# Minibinder mutations against a deaminase domain-containing protein

The target is cytidine and dCMP deaminase domain-containing protein 1-like, from Elasmobranchii.

Target sequence: MANAGNVKPSVRLKDKETLFMLLALHMEESPLCENPIRQNRADKEKNITINKTGIVICDSDSIQRVMMMDCSREQLHAAQLVMMNLATRARGCNVYLSRKPCTDCAKCLVQGGVRSVIFWPKDPEYSLENKDTGEKDSYEVNQIFRISSTIATPHVPIIDS

Starting binder sequence: NIMKKRVRTLYESLLRWLSTKLREAKEDLKETKEELKEAKKELKKGNKEAKKEIKELKQEIKDLKEFIETTKNVISLVKGQMKALLKALS

Predicted structure:
């Protein structure tokens, strides 16, 4: 019998988090994420977001049924789209993001009453040209979650093949 | 039609990976059920240490069944999203 500290390769019993994080990452690369503004304006300076986010939200049941999968599109961040669509149905649910949420997304998730936010600790969805702005936003996001009942946890899944 | 190819390639690769994980979990479930049978035989022989093993194996079986159900639901959702996207690109 395998012990708790030396779990066999099929330890995929915790692979639900790996599954959901990979789904969120998949949504980040989905053709749905294509934003006609982001790369077709070579001579325009941009405040538009060029790094996109994928999202998976599931209920708190032991099965963790996926309620919705989406991504950044139509000039809205992934969390904003999902929370607008689900509204009160998102209360108590678990959210998986392919990036750290930005300030507005963090506020949206907390106000919607989500139970947990698990995120790949990549830079939030914002302009890469303003790294100072990104550092300020990241600190503010930490504070937003810290003073709320929503649990935010960075997570990088282990990819085994 | 280049976009349709990209959608098919990306989503079918994901579905193939998910199908593999589902099959592996089902195999693990079968193996764990066989281990439970053996542990129950040991308990009947008077090996009281088997009680703890039986409890752990029953929990593992429950966890595997839940993971299998979750993976099936994910596969269904991914297929539905692929179909909707391909239809929108038609």

All structures and effects described here are computed predictions, with no confirmation by experiment.

1. What does F67D, in the binder's second helix, do? The variant is predicted to bind far worse than the starting design, which remains the reference until a trial improves on it. Phe67 rests against target Asp15 and Leu19. Aspartate gives up both contacts and forms a salt bridge with target Lys16, while binder Glu66 loses its own bridge to that lysine. The binder appears to sacrifice aromatic packing merely to exchange one ion pair for another.

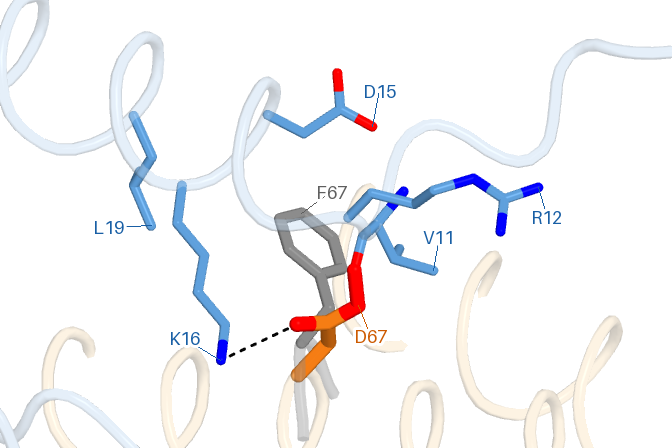
F67D, with the old side chain in gray, the new one in orange, and target residues including Asp15, Lys16 and Leu19 in blue. Each close-up shows one of several predicted models, with close polar atoms joined by dashes; some don't hold up in repeat predictions, and the text doesn't count them.

2. How do E66A and F67Q fare together? Predicted binding is greatly reduced. In the reference, Glu66 pairs with target Lys16 and touches Ile63, while Phe67 covers target Asp15 and Leu19. The variant cannot be placed reliably on the target, so its contacts are unknown. Losing the ring may matter, as in trial 1, but this pair does not separate the two effects.

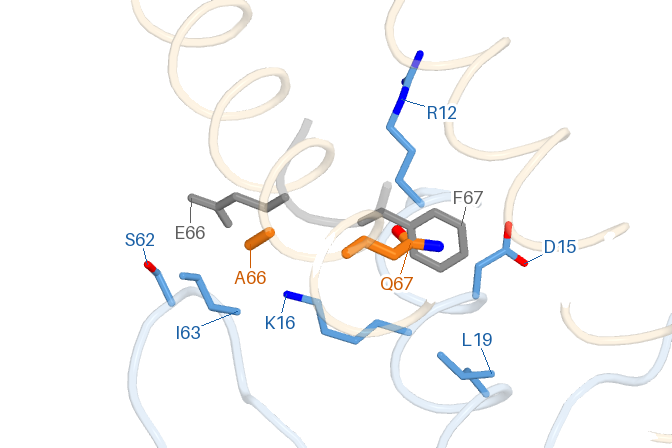
E66A and F67Q, with target Asp15, Lys16, Leu19 and Ile63.

3. What happens when Q81N shortens a second-helix side chain? The calculation strongly disfavors it. Gln81 lies against target Met27, whereas asparagine only grazes Met27 and Met69. Both side chains end in an amide, so the lost reach is the likely cause. A new contact between binder Glu66 and target Ser62 does not compensate.

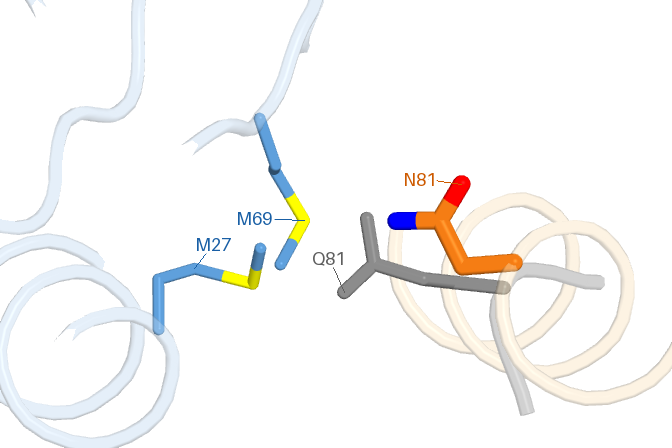
Q81N, with target Met27 and Met69.

4. Does E66V change predicted binding? It is essentially unchanged, and the reference stays. Valine loses the salt bridge to target Lys16 and the contact with Ile63 but leans on the lysine, and elsewhere binder Met3 gains target Leu32. The charge at this position seems dispensable if other packing takes its place.

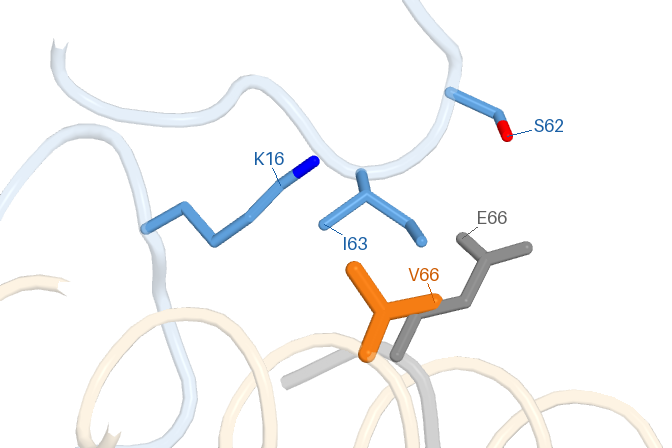
E66V, with target Lys16, Ser62 and Ile63.

5. What is the effect of L14T in the first helix? The variant is expected to be a weaker binder. Leu14 sits against target His26, and threonine keeps that contact while adding a hydrogen bond to it. The bond probably fails to repay the loss of nonpolar surface and the cost of removing a hydroxyl from water.

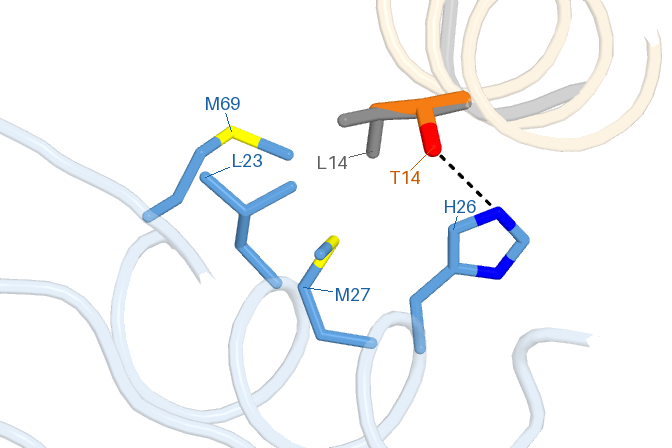
L14T, with the old binder laid onto the new pose beside target Leu23, His26 and Met27.

6. How does the binder respond to Q81R? The mutation is computed to be unfavorable. Arginine keeps glutamine's contact with target Met27 and extends to Met69, and binder Leu64 now meets target Arg12. These added contacts do not explain the decline, though placing a charge between methionines may carry a cost.

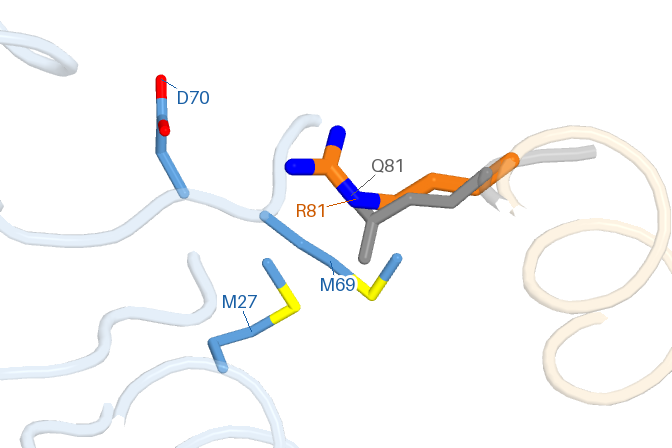
Q81R, with target Met27, Met69 and Asp70.

7. What follows from T70Y, midway along the second helix? Predicted binding is sharply reduced. Thr70 fits against target Lys16 and Phe20 and hydrogen-bonds to the backbone of target Ile63. With tyrosine, no trustworthy arrangement of the complex emerges. The ring is plausibly too large for the site and holds its hydroxyl too far out to keep that bond.

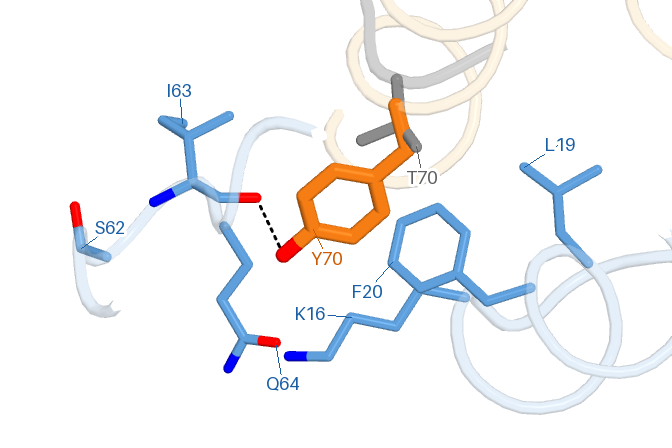
T70Y, with target Lys16, Phe20 and Ile63.

8. Where does E66H stand against the reference? It is predicted to bind worse. Glutamate's salt bridge to target Lys16 disappears, and histidine only brushes Lys16, Ser62 and Ile63. Set beside the tolerated valine, this suggests that the position needs a firm contact with the lysine, whether by charge or by packing.

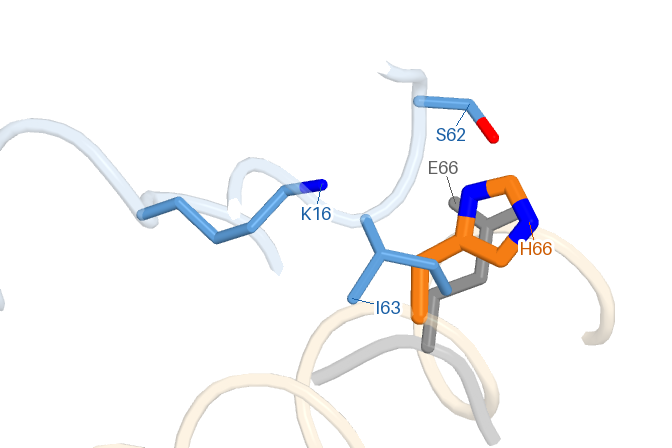
E66H, with target Lys16, Ser62 and Ile63.

9. What does L85E do near the end of the second helix? Predicted binding is improved, and this variant becomes the reference. Glutamate keeps leucine's contact with target Leu32 and adds a salt bridge to target Arg73, so it seems to suit both the nonpolar and the basic side of this loop site. Binder Asn73 and Val74 also gain contacts with target Arg65 and Val66, respectively.

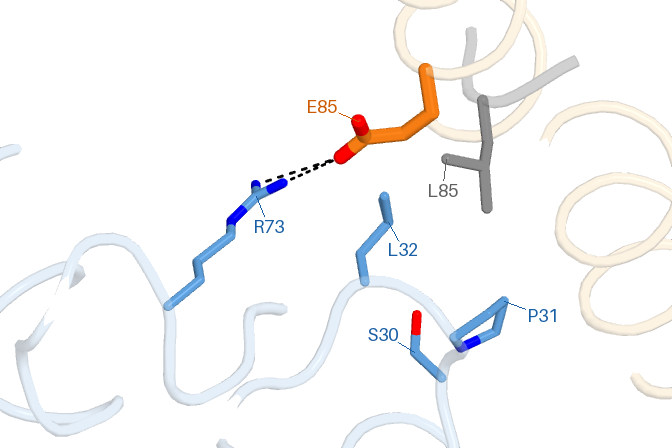
L85E, with target Pro31, Leu32 and Arg73.

10. Does the isomer swap L14I matter? It is favored by the calculation and joins L85E in the reference. Leu14 touches target Leu23 and His26, while isoleucine touches only His26 and binder Trp17 picks up Leu23. The different branching may let the neighboring tryptophan settle better. Threonine branches at the same carbon yet is disfavored, which suggests that hydrophobic bulk matters too.

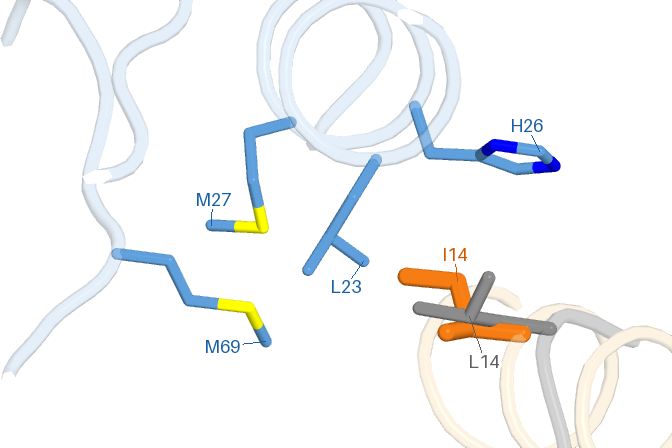
L14I, with target Leu23, His26 and Met27.

11. What comes of E38D, farther along the first helix? The mutation is computed to be about neutral and is not kept. Glu38 only skims target Met1, and aspartate has no lasting partner, so there is apparently little to lose here.

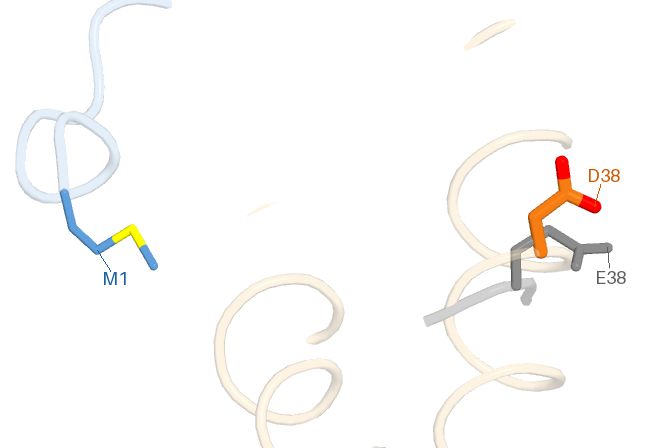
E38D, with target Met1.

12. How does N73H in the second helix compare? Predicted binding stays about level, so the reference keeps asparagine. Asn73 lies against target Arg65 and hydrogen-bonds to the backbone of target Val66. Histidine touches both without that bond, and binder Leu77 loses target Met68. The ring's packing may roughly offset these losses.

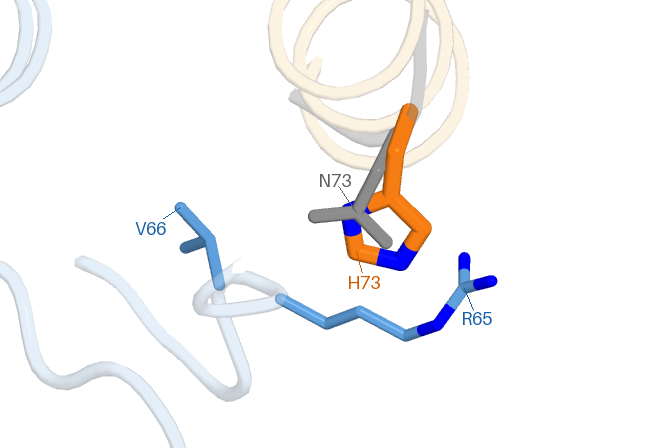
N73H, with target Arg65 and Val66.

13. What if L18A and T70S trim a side chain on each helix? The variant is predicted to bind about as well as the reference, and neither mutation is retained. Ala18 loses leucine's marginal contact with target Leu19. Ser70 lets go of target Phe20 but keeps Lys16 and the hydrogen bond to the Ile63 backbone, while binder Glu24 gains target Arg12. Together with T70Y, this suggests that a compact hydroxyl side chain is what position 70 needs.

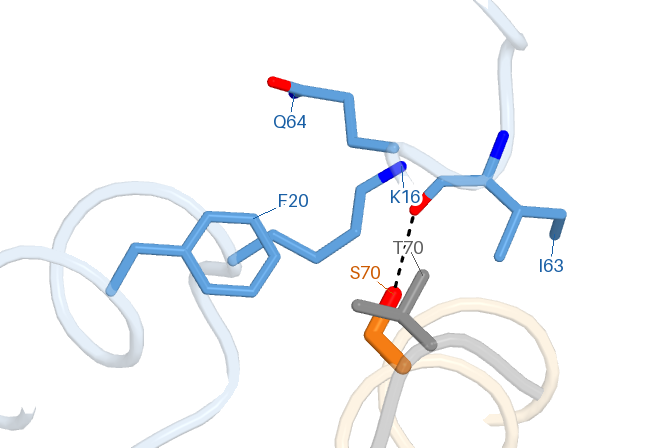
T70S, with target Lys16, Phe20 and Ile63.

14. What does M3K do at the start of the first helix? The result is expected to be a much weaker binder. Met3 rests on target Pro31 and Leu32, whereas lysine makes no persistent contact, probably because its charge is better off in water than on this nonpolar loop. Binder Trp17 and Leu64 gain target Leu13 and Lys14, respectively, without making up the loss.

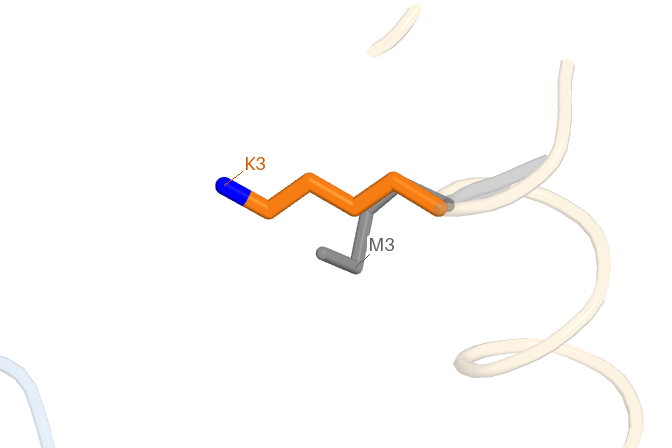
M3K, with the old binder laid onto the new pose and no target residues drawn.

15. How do the second-helix neighbors L77H and V78A fare? The pair is computed to be favorable, and both enter the reference. Leu77 contacts target Val66, Met67 and Met68, while histidine keeps Val66 and trades the other two for Met69. Ala78 touches target Met69 as valine does. The smaller alanine may leave room for the ring along this strand, but neither mutation is tested alone, so neither can take the credit.

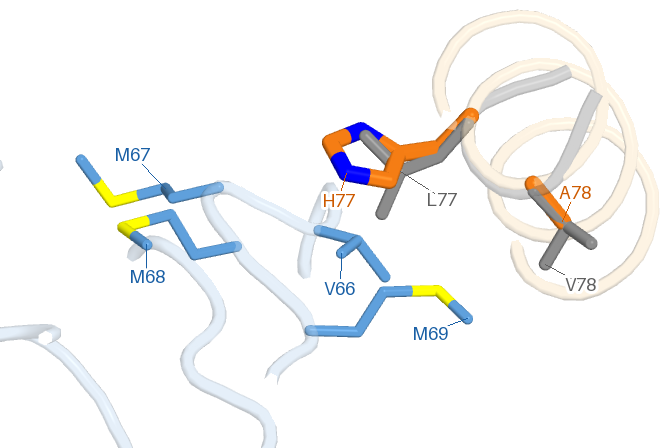
L77H and V78A, with target Val66, Met67, Met68 and Met69.

16. What is the effect of E49F with L64V, both in the second helix? Predicted binding is about unchanged, and the reference stands. Position 49 has no stable contact with the target as either residue. Val64 loses leucine's contact with target Lys14, and binder Asp28 parts from target Arg12, which suggests that these contacts contribute little.

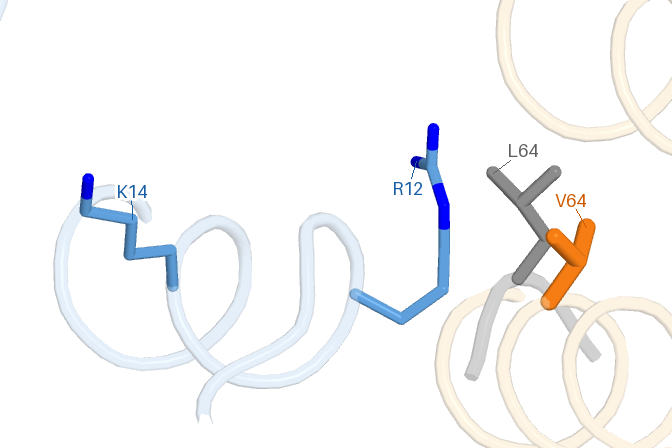
L64V, with target Arg12 and Lys14.

The best design overall is the reference set in trial 15. It carries L14I, L77H, V78A and L85E, has a confidently modelled interface, and is predicted to bind far better than the start.

Final binder sequence: NIMKKRVRTLYESILRWLSTKLREAKEDLKETKEELKEAKKELKKGNKEAKKEIKELKQEIKDLKEFIETTKNVISHAKGQMKAELKALS

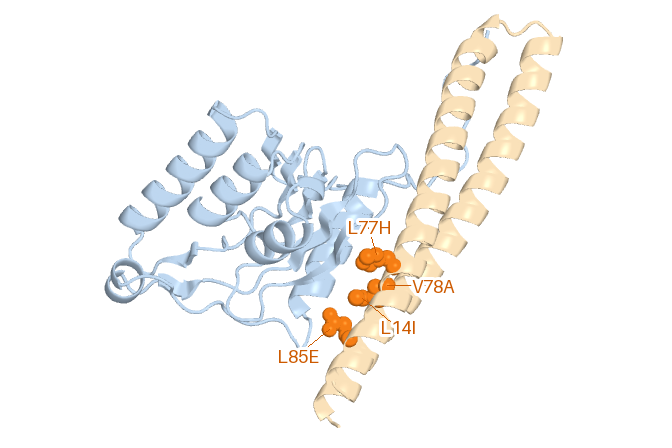
The whole final complex, with the target in pale blue, the binder in pale orange, and the side chains changed by L14I, L77H, V78A and L85E as orange spheres.

Against this target, the predictions favor nonpolar side chains along the binder's first helix: Met3 on the target's Pro31 and Leu32, and Ile14 and Trp17 on the target helix bearing Leu23 and His26. On the second helix, they favor an aromatic Phe67 against target Leu19, a small hydroxyl residue at 70 bonded to the target's Ile63 backbone, and glutamate or valine at 66 against target Lys16. Farther along, they favor His77 paired with Ala78 and a neutral Gln81, all around target Met69, followed by an acidic residue at 85 facing target Arg73.

The calculation disfavors lysine at binder position 3, threonine at 14, histidine at 66, aspartate at 67, tyrosine at 70, and asparagine or arginine at 81. A new hydrogen bond or salt bridge does not by itself ensure better predicted binding, and it seems most useful where the existing nonpolar packing survives.